Mutations in a nanobody against major surface protein 3

The target is major surface protein 3, or possibly one domain of it: MREESSPGGQSSSPGARGERPDVDHLDAALNHVDTQLSSGHIAAGAAKGILYSLIETLGALVGDPDLPDHARSGYEGLLETARALRARLGK

The site is almost entirely helical, with acidic and polar side chains surrounding a few hydrophobic ones. The binder is a 118-residue nanobody, numbered sequentially along its chain, and starts as: QVQLQESGGGLVQAGGSLRLSCAGSGRLSDYKAVAWFRQAPGKEREFVSSIRFTTGLIVYRDSVKGRFTIARDNAANAVYLQMNSLKPEDTAVYYCAASEFGFLNYYWGQGTQVTVSS

Co-folded model of the target and the binder:
Amino acid sequence: MREESSPGGQSSSPGARGERPDVDHLDAALNHVDTQLSSGHIAAGAAKGILYSLIETLGALVGDPDLPDHARSGYEGLLETARALRARLGK
Amino acid sequence: QVQLQESGGGLVQAGGSLRLSCAGSGRLSDYKAVAWFRQAPGKEREFVSSIRFTTGLIVYRDSVKGRFTIARDNAANAVYLQMNSLKPEDTAVYYCAASEFGFLNYYWGQGTQVTVSS
Repeated sequence: MREESSPGGQSSSPGARGERPDVDHLDAALNHVDTQLSSGHIAAGAAKGILYSLIETLGALVGDPDLPDHARSGYEGLLETARALRARLGK
Repeated sequence: QVQLQESGGGLVQAGGSLRLSCAGSGRLSDYKAVAWFRQAPGKEREFVSSIRFTTGLIVYRDSVKGRFTIARDNAANAVYLQMNSLKPEDTAVYYCAASEFGFLNYYWGQGTQVTVSS
């Protein structure tokens, strides 16, 4: 299921975007994990699993030679953030 | 909605230090995070460091860890990037950016030039 429930679909004009994962969706997932950790409403094991998945996805994006140059720095920031959050949780 | 202004850039010899400041026209603490990015001529922009205000999470790119320190000063309504042990590879225009929502949708500053001579 690649659709998100929002009025009018995933975005109002998705046709202008490429086929790669939307940085906004990865940012939203990472923000959700950070918020849940800060509020204490997520178990550490669940957070580690989600962060592992985000790190794998972001690492692949940062290493993709076809990624537009202006987009890579945003993915770099998200990747390093996910790594820092995972490190706060330990192994 | 915030307007950002970087300062503190300049010319410095390798091994030297500079402190960059990022000042906002509105309260920076109302935003989720502030980040520093940099762009050297002919190269793509890259992430340098960030601080998330809600959790205090601080992040650095690997190549600057141990040399750069990000900190905030709420009284001065500013975020700083202390850059020590500077290398020619750190030469770039440095931008601060504030995020209203998550880690994206930054409001960007104008940039400040940092030049490290060998």

Initially, CDR3 residues Phe103 and Leu104 cover target Val23, Asp27, Leu30 and Leu78, while CDR2 reaches target Asp34, Thr81 and Arg88. The framework lies along the target from His70 to Glu80. All structures and outcomes here are computed, and none has been confirmed by experiment.

Trial 1. The binder bearing T54G, F101G and N105D is predicted to engage the target less tightly than the starting design, which remains the working design. None of these loop positions makes a firm contact, but framework Arg45 and Phe47 lose hydrogen bonds to target His70, Ser73 and Glu76, while Thr55 gains one to target Arg88. The new Asp105 grazes target Asp27, so repulsion may contribute.

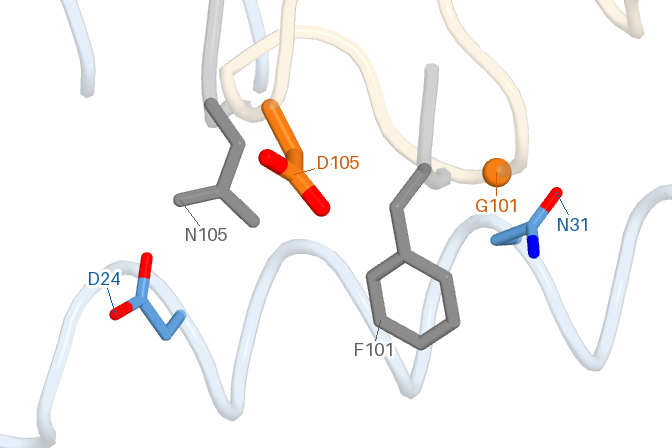
F101G and N105D near target Asp24 and Asn31, with old side chains gray, new ones orange and target residues blue. In every panel, a dashed line is a polar contact in that particular model; the text counts only contacts that most of the models share.

Trial 2. F103H and L104K modify CDR3, and predicted affinity holds about steady. The pose shifts: both residues give up their hydrophobic contacts and hydrogen-bond through the backbone to target Asp24. Binder Arg52 leaves target Asn31 and Asp34, joining Lys32 in salt bridges to target Asp27. Charge pairing may offset the lost packing. Neither mutation is kept.

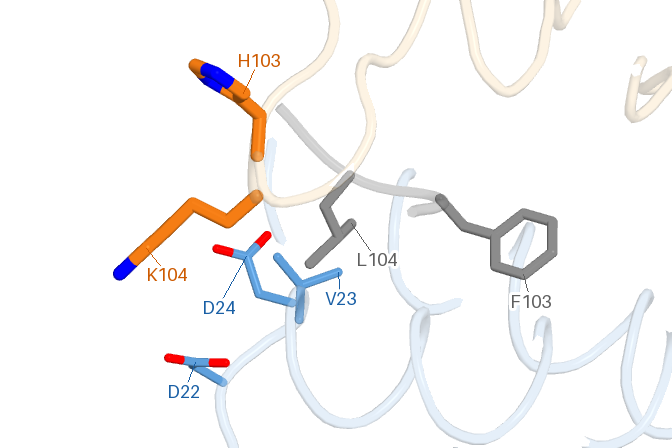
F103H and L104K by target Asp22, Val23 and Asp24, with the old binder superimposed on the new pose.

Trial 3. With S50D and G102S, the binder is expected to bind far less tightly. CDR2 Ser50 lightly touches target Thr81, and CDR3 Gly102 skims target Asp27 and Asn31. The variant cannot be placed reliably, so the cause is uncertain, though Asp50 adds negative charge toward an already acidic surface.

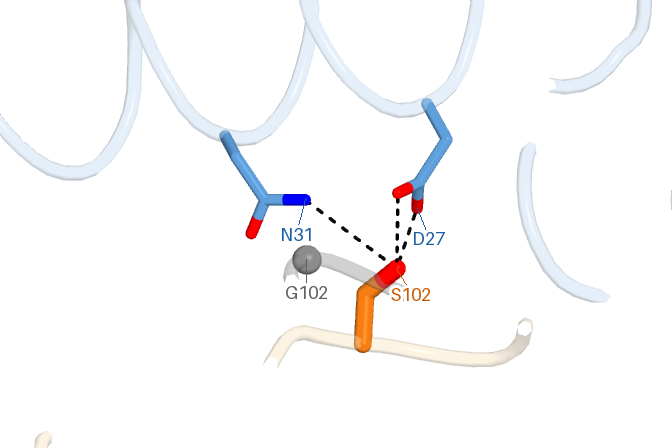
G102S beside target Asp27 and Asn31.

Trial 4. The G56D and L57Y mutant should bind much less avidly than the working design. In CDR2, Leu57 rests against target Leu85 and Arg88, with Gly56 just reaching that arginine. Aspartate might seem a natural partner for it, but no dependable complex emerges. Lost glycine flexibility or tyrosine's bulk could be responsible.

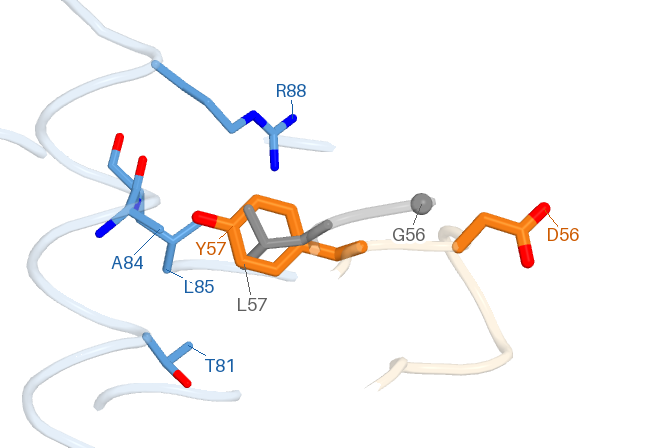
L57Y and G56D with target Thr81, Ala84, Leu85 and Arg88.

Trial 5. Next to the working design, the V59P and L104Y variant is predicted to bind about equally well. CDR2 Pro59 preserves valine's packing against target Glu80 and Thr81. Tyr104 retains target Val23 but loses Asp24 and Asp27, including the backbone hydrogen bond. Both positions appear to have some latitude, but the pair is not kept.

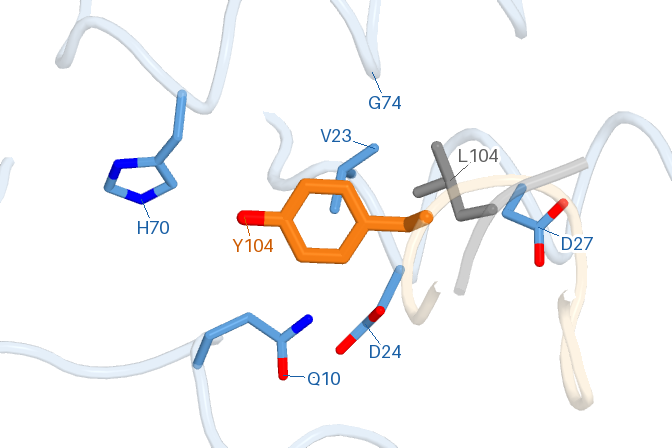
L104Y near target Val23, Asp24, Asp27 and Gly74.

Trial 6. Following S50R and L57I, the target is expected to be bound far worse. Leucine's contacts with target Leu85 and Arg88 cannot be followed, because the variant's position is uncertain. Both charges at binder position 50 have now accompanied large losses, suggesting limited room near target Thr81, although isoleucine's branching could also matter.

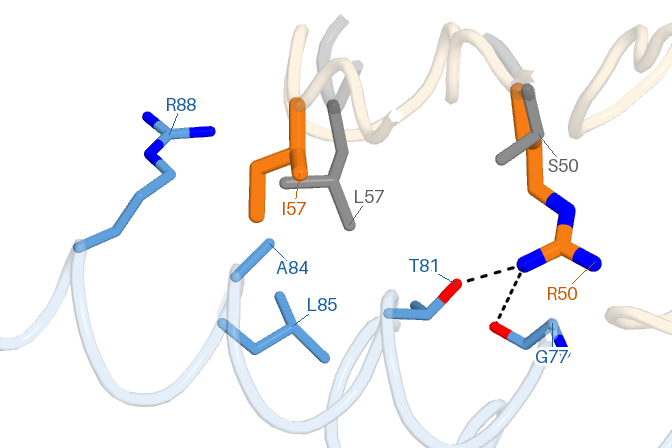
L57I and S50R with target Gly77, Thr81, Leu85 and Arg88.

Trial 7. The binder bearing G102I and F103L is predicted to engage the target less tightly, and it has no trustworthy placement. Phe103 ordinarily fits against target Leu30, Leu78 and Thr81. Leucine may fill that patch less fully, while isoleucine adds bulk where the loop passes target Asp27 and Asn31.

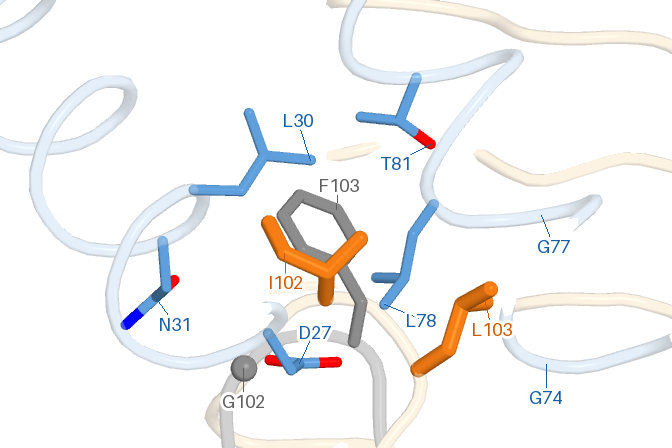
F103L and G102I among target Asp27, Leu30, Asn31, Leu78 and Thr81.

Trial 8. F53M, T55S and Y106K enter together, and predicted affinity rises, making this the working design. Binder positions 53 and 106 have no steady contact before or after. Threonine at 55 brushed target Asp34, Ser38 and Arg88, whereas serine reaches only Arg88. The likely benefit is indirect: CDR1 Lys32 gains a hydrogen bond to target Asn31 and a salt bridge to Asp34. Meanwhile, binder Arg52 releases target Asn31, Arg45 releases His70, and Phe103 moves off Leu78.

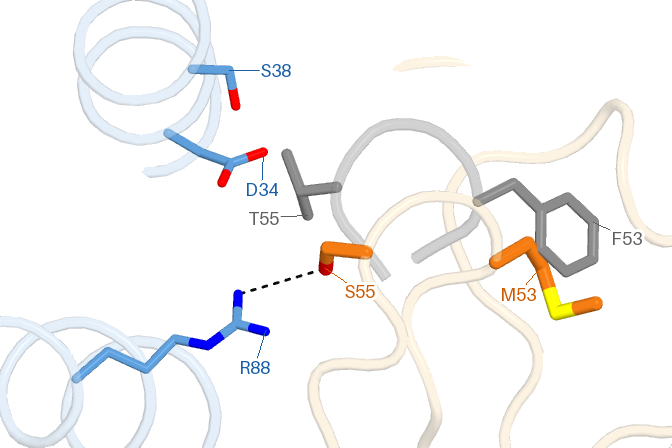
T55S and F53M with target Asp34, Ser38 and Arg88.

Trial 9. With K32L, V59S and L104T, the binder is expected to bind far less tightly, and no convincing complex forms. Leu32 cannot reproduce lysine's bonds to target Asn31 and Asp34. Serine and threonine also offer less nonpolar surface where Val59 met target Glu80 and Thr81, and Leu104 met target Val23, Gly74 and Leu78. The losses may compound.

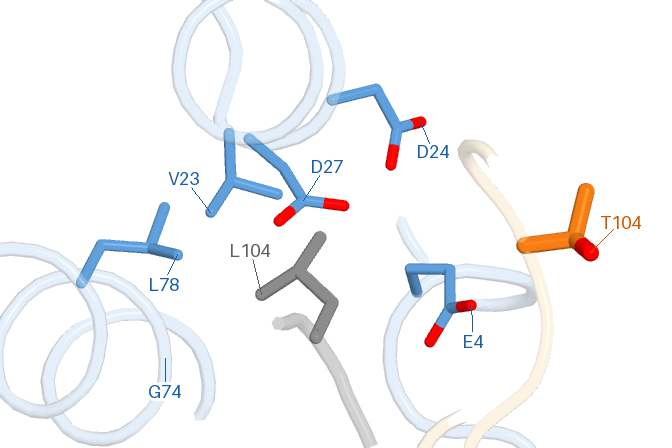
L104T near target Val23, Asp27, Gly74 and Leu78, with the variant overlaid on the earlier design's pose.

Trial 10. The G102D and F103G mutant should bind much less avidly than the working design. Glycine removes the ring that lay against target Leu30, Asn31, Asp34 and Thr81, and aspartate puts negative charge near target Asp27. Either could explain the result, but the modelled arrangement is too uncertain to tell.

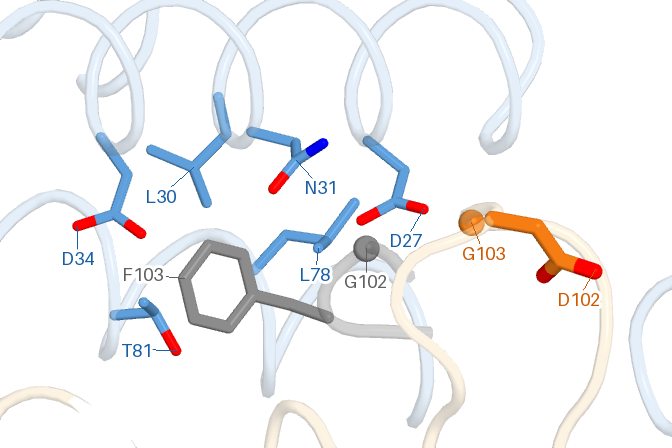
F103G and G102D near target Asp27, Leu30, Asn31 and Thr81, with the variant overlaid on the earlier design's pose.

Trial 11. Next to the working design, the F101G and N105P variant is predicted to bind better, and both mutations carry forward. Binder position 101 keeps its backbone hydrogen bond to target Asn31, which needs no side chain, and position 105 still has no steady contact. The contacts do not explain the gain, though proline may stabilize CDR3's shape. F101G also appeared in trial 1, so its effect depends on, or is outweighed by, the other mutations present.

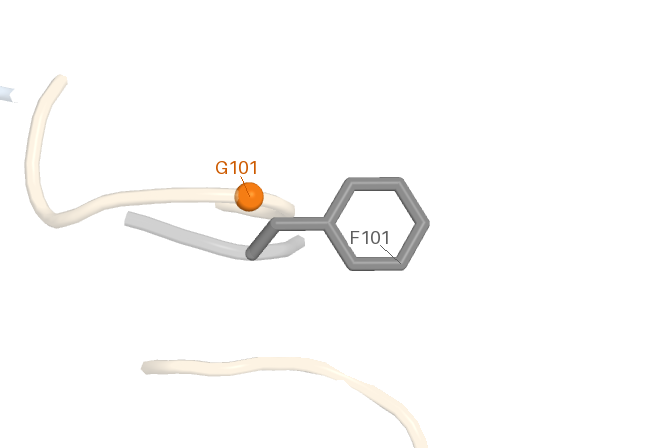
F101G, with no target residue close enough to be drawn.

Trial 12. Following R52T and I58E, the target is expected to be bound better, and this becomes the working design. In CDR2, Thr52 gives up arginine's packing and salt bridge with target Asp34, while Glu58, like isoleucine, only grazes target Ala84. No new contact accounts for the improvement. Binder Lys32 already pairs with Asp34, which may make the arginine redundant.

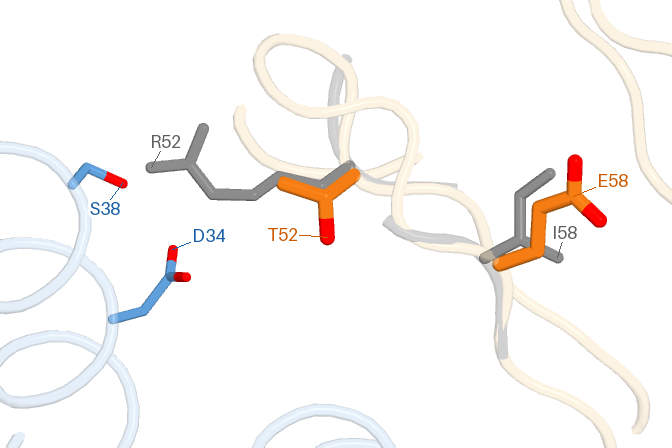
R52T and I58E with target Asp34 and Ser38.

Trial 13. The binder bearing V59Q and L104V is predicted to engage the target about as tightly as the working design, which stands. Gln59 keeps target Glu80 and Thr81 but loses Ala84. Val104 keeps target Asp27 and Leu78 but loses Val23 and Gly74. A new salt bridge from framework Asp62 to target Arg83 may compensate.

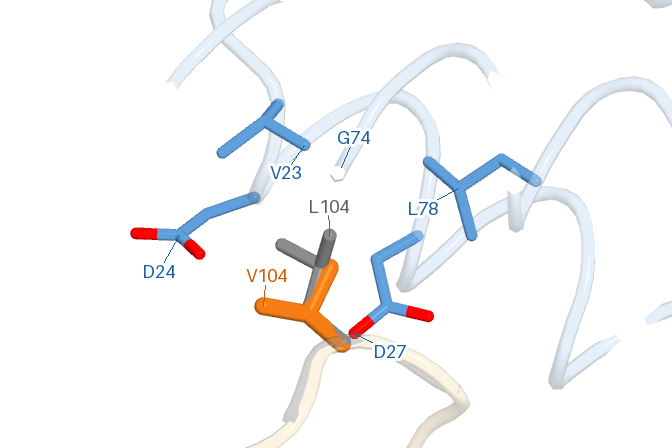
L104V among target Val23, Asp27, Gly74 and Leu78.

Trial 14. S50G, G101Q and F103E modify the binder, and predicted affinity falls sharply. The variant lacks a credible pose, obscuring the fate of the light contact with target Thr81 from position 50 and the hydrogen bond to target Asn31 from 101. Glu103 is a plausible cause, replacing a ring with a negative charge between target Asp27 and Asp34.

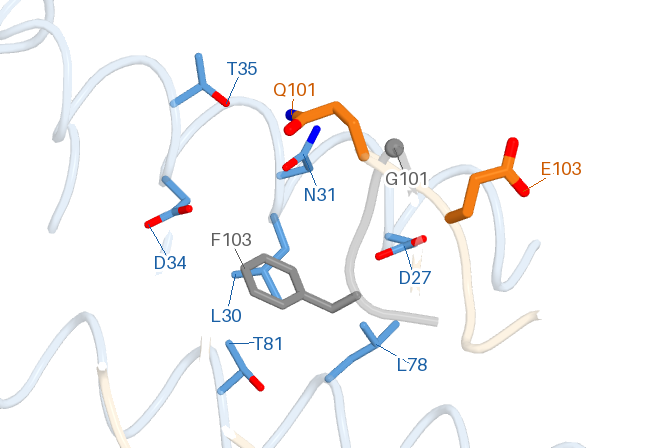
F103E and G101Q near target Asp27, Leu30, Asn31 and Asp34, with the variant overlaid on the earlier design's pose.

Trial 15. With K32L and F103Q, the binder is expected to bind less tightly. Leu32 loses the salt bridge to target Asp34 and only skims Asn31. Gln103 keeps the backbone hydrogen bond to target Asp27 and touches Leu78 and Thr81, but leaves Leu30, Asn31 and Asp34. Both mutations withdraw from the same stretch of helix, so their costs cannot be separated.

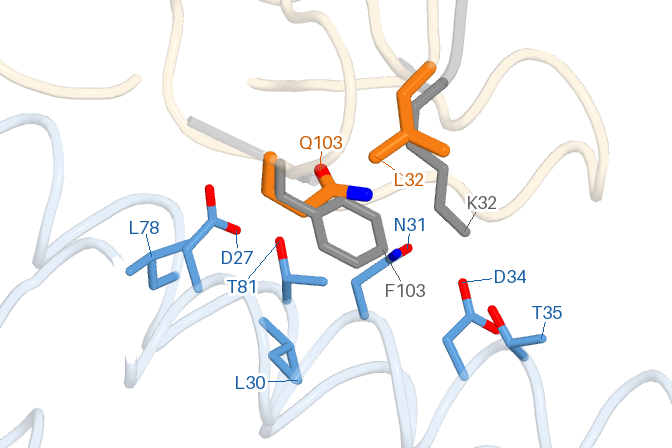
F103Q and K32L with target Asp27, Leu30, Asn31, Asp34 and Thr81.

Trial 16. The G102N, F103L and L104F mutant should bind less avidly than the working design. Asn102 presses against target Asp27 and Asn31, and Phe104 preserves leucine's contacts. Leu103, however, holds Asp27 and Leu30 while losing target Asn31, Asp34 and Thr81. New contacts from binder Arg45 to target Ser73 and from Pro105 to target Gly74 apparently do not make up the difference.

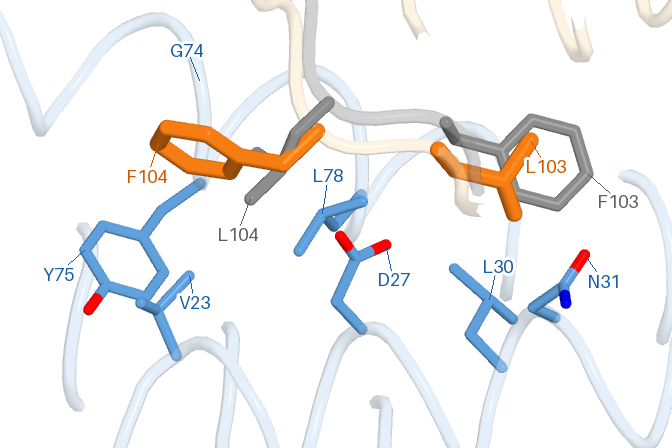
L104F and F103L among target Val23, Asp27, Leu30, Gly74 and Leu78.

The best design comes from trial 12 and carries R52T, F53M, T55S, I58E, F101G, N105P and Y106K. It has a confidently modelled interface and is predicted to bind far better than the start: QVQLQESGGGLVQAGGSLRLSCAGSGRLSDYKAVAWFRQAPGKEREFVSSITMTSGLEVYRDSVKGRFTIARDNAANAVYLQMNSLKPEDTAVYYCAASEGGFLPKYWGQGTQVTVSS

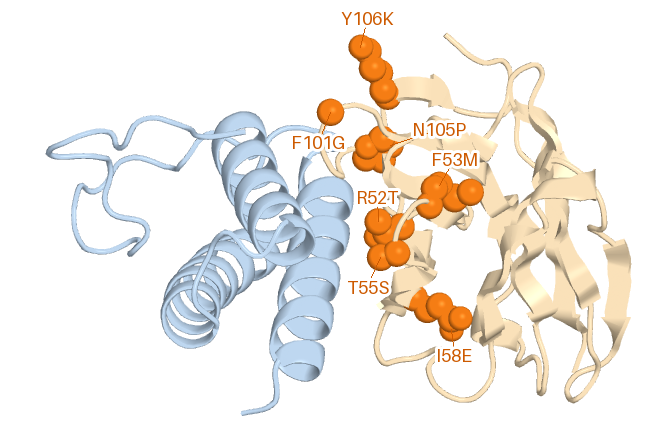
The whole final complex, with the target pale blue, the binder pale orange and side chains that differ from the start as orange spheres.

The predictions favor keeping the main contacts and varying the loop positions around them, although no mutation was tried alone. In CDR3, they favor an aromatic Phe103 against target Leu30 and Thr81, and a hydrophobic residue at 104 near target Val23 and Leu78, with some freedom in size. Backbone hydrogen bonds to target Asp27 and Asn31 support this loop. Only a shifted pose matches the working design without Phe103.

Elsewhere, they favor a positive Lys32 for target Asn31 and Asp34, Leu57 against target Leu85 and Arg88, and a side chain at 59 that can lie against target Glu80 and Thr81. The unmutated framework completes the interface: Phe37 and Arg45 meet target Ser73, Phe47 covers Gly77, and Glu44 and Arg61 pair with target Arg72 and Glu76.

The changes to avoid, on these predictions, are replacing binder Ser50, Leu57 or Gly102, removing the charge at 32, and placing acidic CDR3 side chains near target Asp27 and Asp34.